The target is a bacterial BcpO-related WXXGXW repeat protein.

Target sequence: MNPKRLHTALAGALLSLTLLSPAAEAARVVVKIGPPAARVEVRAGAPSPRHVWVGGYWRWDGRAHVWVAGGWQLPPRHRAVWVEGHWKKVRGGWTWVPGHWR

Starting binder sequence: MSEEERYEREIERKLEVLRGILAEIRRLAERDPASPRLFALIARREELAIALMDVVEDSPSKDPEFNREADAILMAEFSEVQEIHMEARARRA

The predicted pose of the binder on its target:
């Protein structure tokens, strides 16, 4: 058994993913104008019992908040839970915290 | 080569395929975010990722470190693709 060979292969993939992420998010955008109230969305019936509603949210496009509509999504596995994104109050305004599967 | 090692190598190959598709999704999202090809790649990748997640969950390796690392990669990449998908839909509206 050679655990170093296995770890090297997985570590390479994981390092590429995790180490590159900080560079993509080096500049955190702070928006002075807070988001409007979330829109009430009509949820047509789910395509299947496994689908989870991923709620819409307000996105800052540099000039205004634009509504990104929600939708039914298949989770990546049976027990995955969607954690909704939200706008977080910070010094100087607001910043977006993206949603993710957990 | 043992049966366990063969299984783990197959999982690693599938993770590499998914990573390659993700790289193309990233590239298209920057260059042509309204592209029908972008949406097609996202759909294909989601299907493949869910299938691989099911395999890893239902028939895990005896090495818990391998299982944890595979799960972490799959979950992180799936979440990234979903954010790209939501943003691409917003730009088409």
């Amino acid at each position: 058994m050679n655990p170093k060979r296995l770890h090297t292969a997985l570590a390479g993939a994981l390092l590429s993913l995790t180490l590159l992420s900080p560079a993509a998010e080096a500049a955190r955008v702070v928006v002075k104008i807070g988001p409007p109230a979330a829109r009430v969305e009509v949820r047509a019936g789910a395509p299947s019992p496994r689908h989870v509603w991923v709620g819409g949210y307000w996105r800052w496009d540099g000039r205004a908040h634009v509504w990104v509509a929600g939708g039914w999504q298949l989770p990546p596995r049976h027990r995955a839970v969607w954690v909704e994104g939200h706008w977080k109050k910070v010094r100087g305004g607001w910043t977006w915290v993206p949603g993710h599967w957990r | 080569m043992s049966e366990e090692e063969r299984y783990e190598r197959e999982i690693e190959r599938k993770l590499e395929v998914l990573r390659g598709i993700l790289a193309e999704i990233r590239r298209l999202a920057e260059r042509d975010p309204a592209s029908p090809r972008l949406f097609a790649l996202i759909a294909r990748r989601e299907e493949l990722a869910i299938a691989l997640m099911d395999v890893v969950e239902d028939s895990p390796s005896k090495d818990p470190e391998f299982n944890r690392e595979a799960d972490a990669i799959l979950m992180a990449e799936f979440s990234e693709v979903q954010e790209i998908h939501m943003e691409a839909r917003a730009r088409r509206a």

The structures and outcomes described here are computed, not measured, so every effect on binding is at best a plausible prediction.

The first step, E77Q+E83Q+M86A, is inferior by the score to the starting design, which remains the best design so far. These mutations remove two negative charges and a long hydrophobic side chain from the binder's third helix. Neither sequence is placed reliably on the target, so contacts cannot explain the decline.

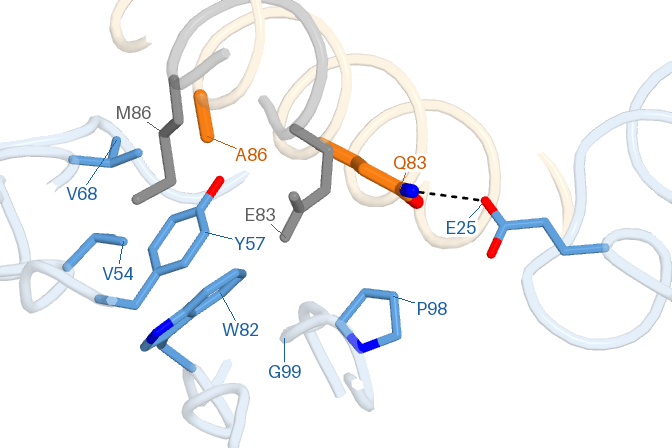
M86A and E83Q near target Y57, V68 and W82, with old side chains in gray, new ones in orange and target residues in blue. The close-ups each come from a single predicted structure, whose polar contacts are dashed; the text goes by what most predictions agree on, which may be fewer bonds.

A76R, also in the third helix, is far superior by the score and is carried forward. The binder now adopts a credible pose, yet the new arginine has no consistent partner on the target. Its long, charged side chain may favor this arrangement indirectly, but the contacts do not show how.

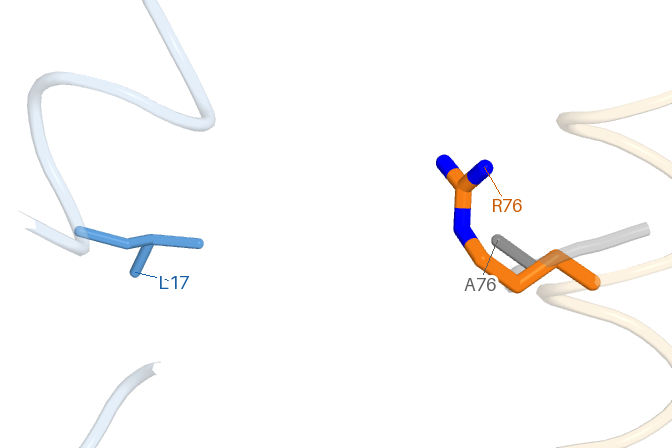
A76R beside target L17.

F66V proves far inferior and is discarded. Binder F66, in the third helix, rests against L6 in a helical stretch near the target's N-terminus, and with valine the pose becomes uncertain. A short, branched side chain probably cannot replace the ring's hydrophobic surface, and valine is also less suited to a helix.

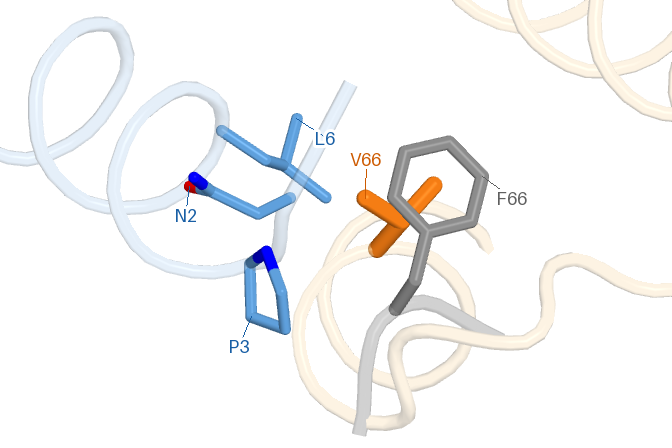
F66V laid onto the earlier pose, with target N2, P3 and L6.

With Q82T the design is far superior by the score and becomes the best design so far. Like the glutamine before it, this third-helix threonine lies against the target's strand residues Q73, W82 and W101 and hydrogen bonds to W101. The difference is a shift in pose: binder M53 now meets target R77, binder E57 forms a salt bridge with that arginine, and binder F78 reaches target P75. The shorter side chain plausibly lets the binder settle against the loop bearing P75 and R77 while retaining its hydrogen bond.

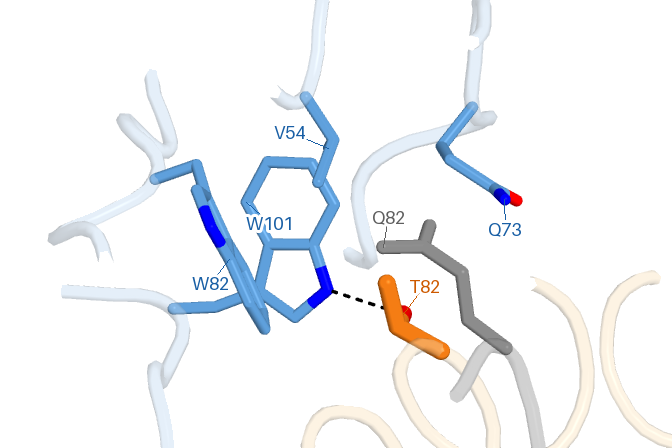
Q82T among target V54, Q73, W82 and W101.

The next step, E46A+S79H+E80D, is far inferior, leaves no dependable pose and is rejected. Binder E46, in the second helix, only grazes target Q73, and binder E80, in the third, has no lasting contact. Binder S79, however, sits against target H100 and hydrogen bonds to the backbone of W101. A histidine ring could crowd so close an approach, although the three mutations cannot be judged separately.

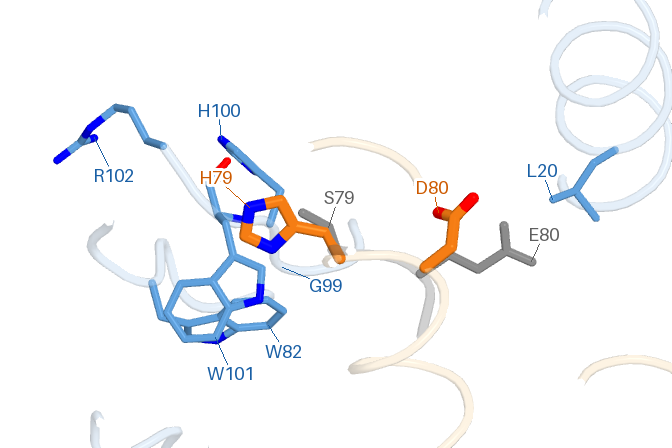
S79H and E80D laid onto the earlier pose, near target H100, W101 and R102.

I73V leaves the score essentially unchanged, and isoleucine stays. This third-helix residue only brushes target L10, and the shorter valine loses even that. So marginal a contact appears to contribute little.

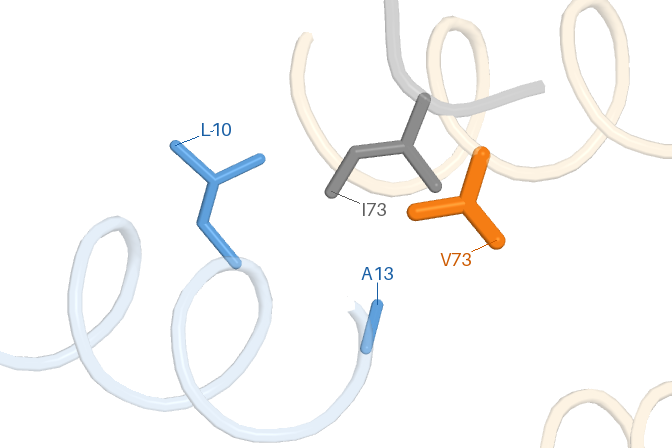
I73V near target L10 and A13.

E57H is likewise level with the best design so far and is not adopted. From the second helix, binder E57 forms a salt bridge with R77 in the target's loop, whereas histidine simply lies against that arginine. Either the new packing compensates, or this charge pair is worth little in the prediction.

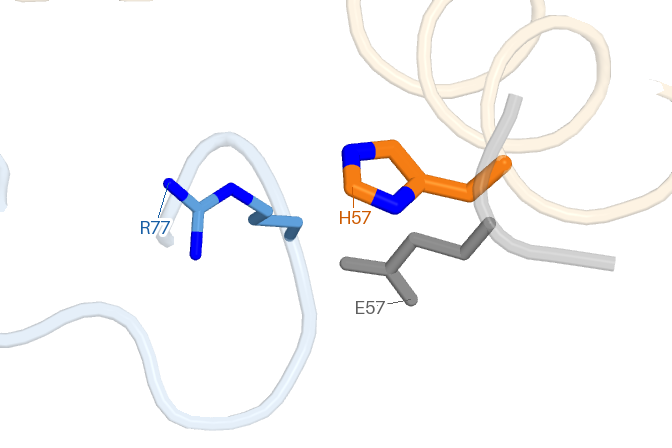
E57H beside target R77.

By the score, M75A is far inferior, so methionine is retained. Binder M75 extends from the third helix to the target's loop residues P76 and R77 and strand residues W101 and R102, and alanine keeps steady contact with none of them. Binder E83 also exchanges its hydrogen bond to target W96 for one to the G99 backbone and comes to rest on target W82. A long, flexible, nonpolar side chain seems well suited to position 75, where it can fit against proline and tryptophan rings and the hydrocarbon stems of arginines.

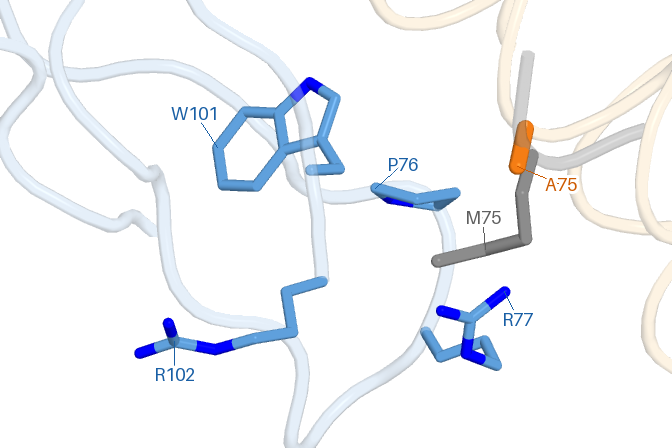
M75A with target P76, R77, W101 and R102.

R76Y is far inferior as well and is dropped. Binder R76 makes only glancing contact with target L17, and tyrosine finds no regular partner. Farther away, binder I50 leaves target P76 and binder E57 loses its salt bridge to target R77, while binder T82 gains target V54 and binder E83 bonds to the target's G99 backbone. The rigid ring may disturb how the binder sits, but the local contacts do not account for so large a loss.

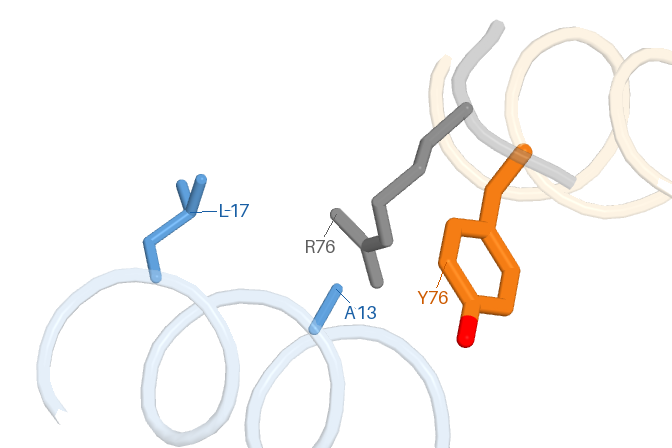
R76Y near target A13 and L17.

E83P gives a far inferior design, which is set aside. Binder E83 hydrogen bonds to target W96 and lies against P98, whereas proline only skims target Y57 and W82. The interface rearranges, with binder I50, E57 and A90 losing target P76, R77 and V68, respectively. New contacts, including a salt bridge from binder D54 to target R50, do not make up the difference. Proline lacks the backbone NH that a helix needs, so distortion of the third helix is a likely cause.

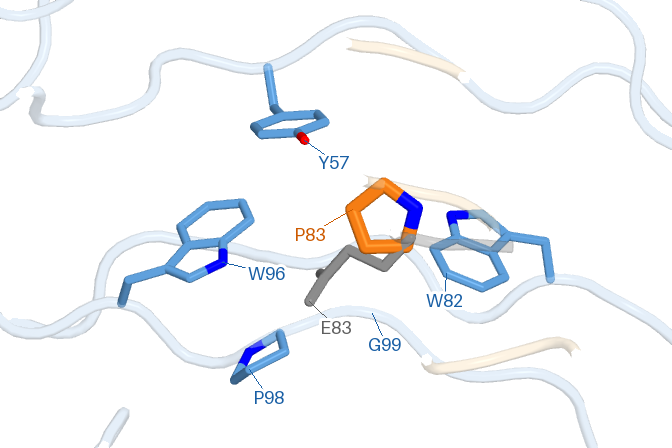
E83P among target Y57, W82, W96 and P98.

At the same position, E83Q is on a par with the best design so far and is not kept. Glutamine gives up target W96 and P98 to lie on target W82, and binder E69 picks up target H7. Neither the negative charge nor the hydrogen bond to W96 seems essential, which supports the view that proline's problem lies in the backbone.

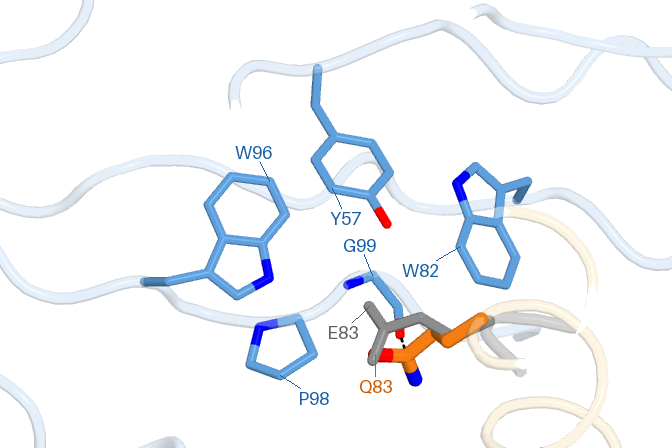
E83Q among target Y57, W82, W96 and P98.

A23E+I50R+E83M is superior by the score, and all three mutations are carried forward. Binder position 23, in the first helix, has no stable contact before or after. In the second helix, binder R50 preserves the isoleucine's packing on target L74 and P76 and adds a hydrogen bond to the L74 backbone. Binder M83 trades target W96 and P98 for the aromatic residues Y57 and W82. Arginine offers a nonpolar stem with a hydrogen-bonding tip, and methionine fits well against rings, so either could help, but this step does not separate their effects.

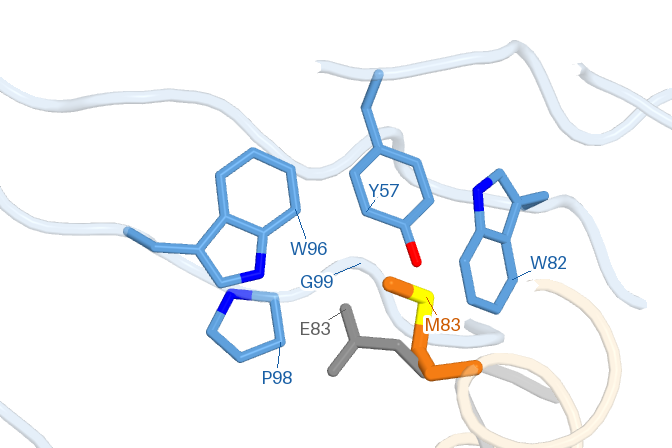
E83M among target Y57, W82, W96 and P98.

The mutation E87P is far inferior and is rejected. Binder E87, toward the end of the third helix, hydrogen bonds to Y57 and lies against R59 on a target strand. With proline, the binder no longer has a well-defined placement. Loss of these contacts and disruption of the helix may both contribute.

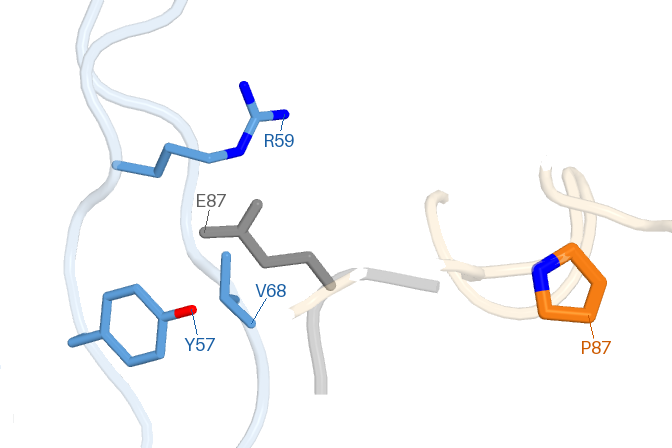
E87P laid onto the earlier pose, with target Y57, R59 and V68.

Reversing a charge with E5R makes no appreciable difference to the score, so glutamate remains. Binder E5, early in the first helix, is only fleetingly near target M1 and P3, and arginine makes no persistent contact. Binder M53 gains target P76 without evident benefit. Position 5 appears too peripheral for its charge to matter.

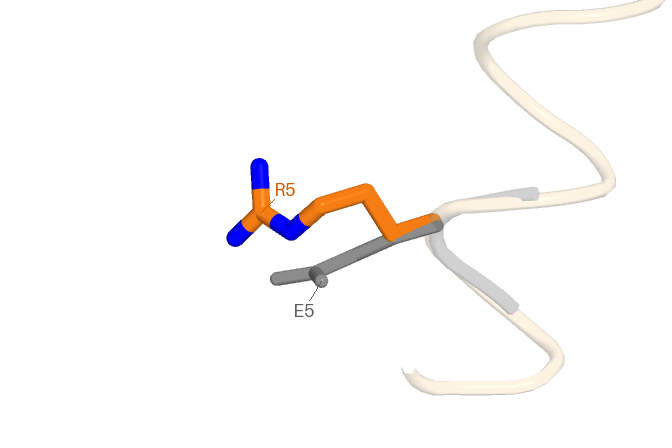
E5R, with the old binder laid onto the new pose and no target residue close enough to be drawn.

R9Y, one helical turn along, also ties with the best design so far and is left out. Tyrosine turns the arginine's light touch on target L6 into real packing, as might be expected of a ring beside a leucine. Meanwhile binder M86 loses target Q73, and the two changes may offset each other.

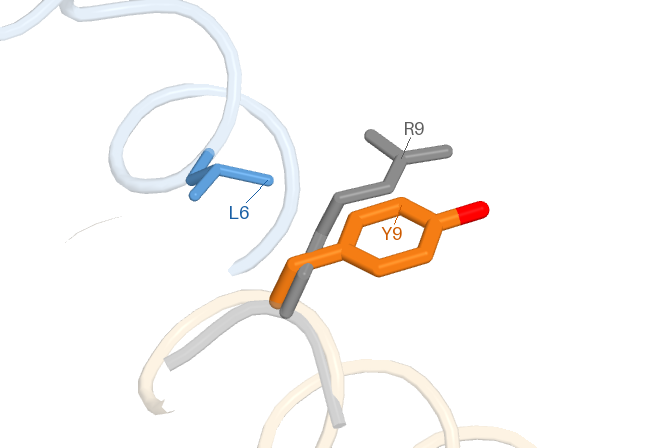
R9Y beside target L6.

R50K+E69D+S79N is far inferior by the score, and none of its mutations is retained. Binder K50 still touches target P76 but loses both the packing on L74 and the hydrogen bond to its backbone. In the third helix, binder position 69 merely swaps a faint contact with target A11 for one with H7, and binder N79 keeps serine's contacts with target H100 and W101. Elsewhere, binder M75, T82 and M86 lose target R102, Q73 and G70, respectively, despite gains that include a hydrogen bond from binder R89 to the target's W72 backbone. Lysine's failure to hold L74 is a reasonable suspect, though the other mutations may share responsibility.

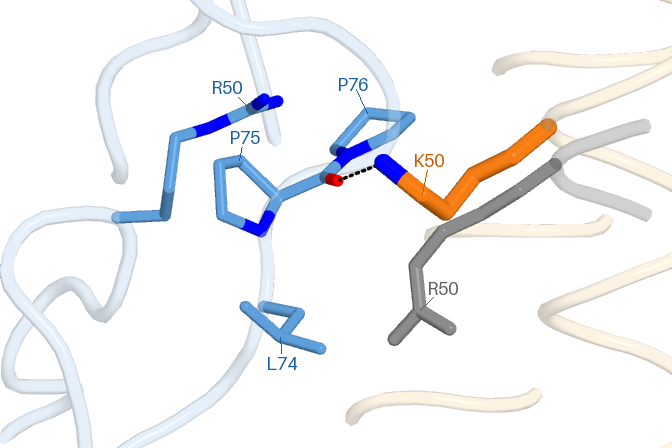
R50K near target R50, L74, P75 and P76.

The reversion R76A is about equal by the score, and arginine stays. In the best design so far, binder R76 has no steady partner, while alanine nestles against target L17. Binder M53 moves from target R77 to P76, the salt bridge from binder E57 disappears, and binder R50 comes near the like-charged target R50. The arginine that helped so much at the outset thus seems dispensable here, perhaps because later mutations now secure the pose.

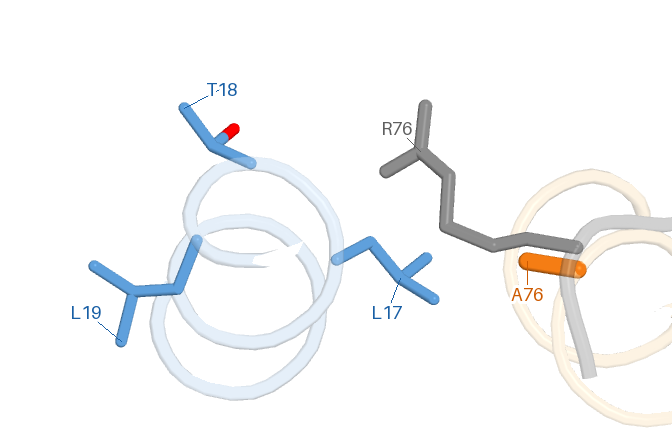
R76A near target L17, T18 and L19.

Tried again in this newer background, I73V is once more neutral and is not taken up. Binder I73 now lies against L14 in the target's helical stretch, whereas valine only just reaches target L15, and binder E87 gains target V68. The exact size of this hydrophobic side chain again seems to matter little.

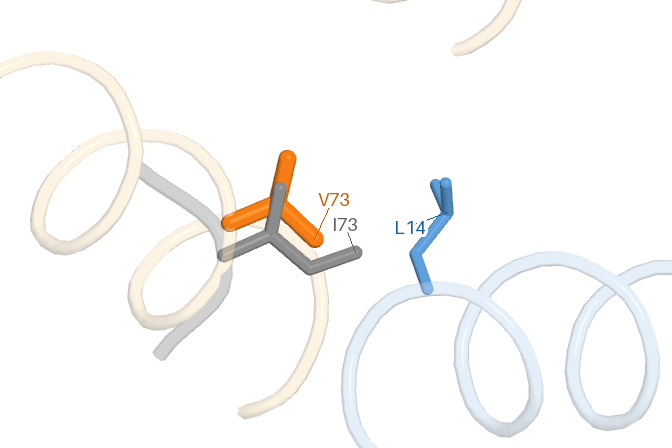
I73V beside target L14.

M75D is inferior by the score, so methionine is again preserved. Aspartate forms a salt bridge with target R77 but abandons the packing across P76, W101 and R102, and binder E57 and D71 both lose their own salt bridges to R77. The new charge pair therefore appears only to displace existing ones. Together with M75A, this suggests that the site rewards broad nonpolar coverage.

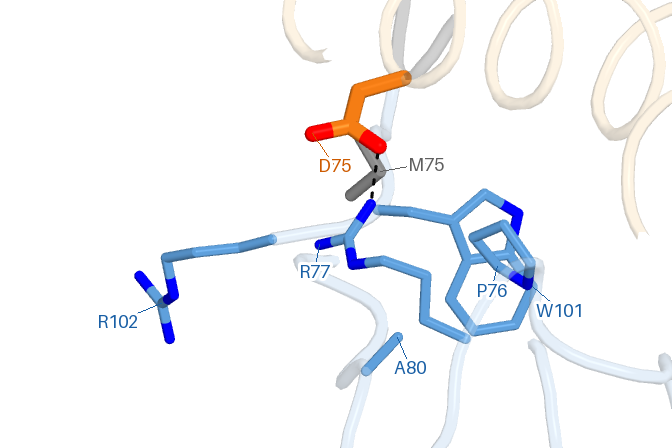
M75D with target P76, R77, W101 and R102.

The best design overall carries A23E+I50R+A76R+Q82T+E83M. It is far superior by the score to the starting design, and its interface is predicted with confidence.

Final binder sequence: MSEEERYEREIERKLEVLRGILEEIRRLAERDPASPRLFALIARREELARALMDVVEDSPSKDPEFNREADAILMREFSEVTMIHMEARARRA

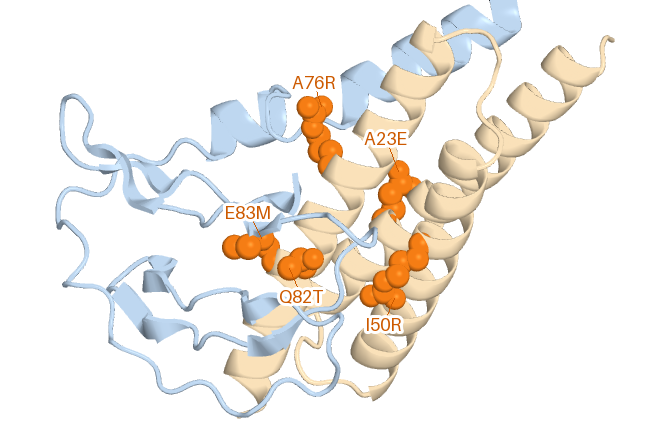
The final complex, with the target in pale blue, the binder in pale orange and side chains that differ from the start as orange spheres.

For this target, the predictions favor an unbroken third helix laid across the aromatic strand residues and the L74–R77 loop. The clearest side-chain preferences are a long nonpolar residue at binder position 75, spanning target P76, R77, W101 and R102, and a compact, hydrogen-bonding threonine at position 82, against target W82 and W101. Phenylalanine is favored over valine at binder position 66, beside the target's N-terminal helical stretch. With less direct evidence, the predictions also favor binder R50 at the target's L74 backbone, S79 at the W101 backbone, M83 on Y57 and W82, and E87 at Y57 and R59. Binder F78, H85, M86 and A90 extend the modelled interface, though none is tested alone.

Binder positions 5, 9, 57 and 73 tolerate the substitutions tried, and position 76 accepts arginine or alanine once the rest of the interface is in place. The predictions disfavor proline at binder positions 83 and 87, tyrosine at 76, and any shortening of M75 to alanine or aspartate, even when the exchange brings a salt bridge.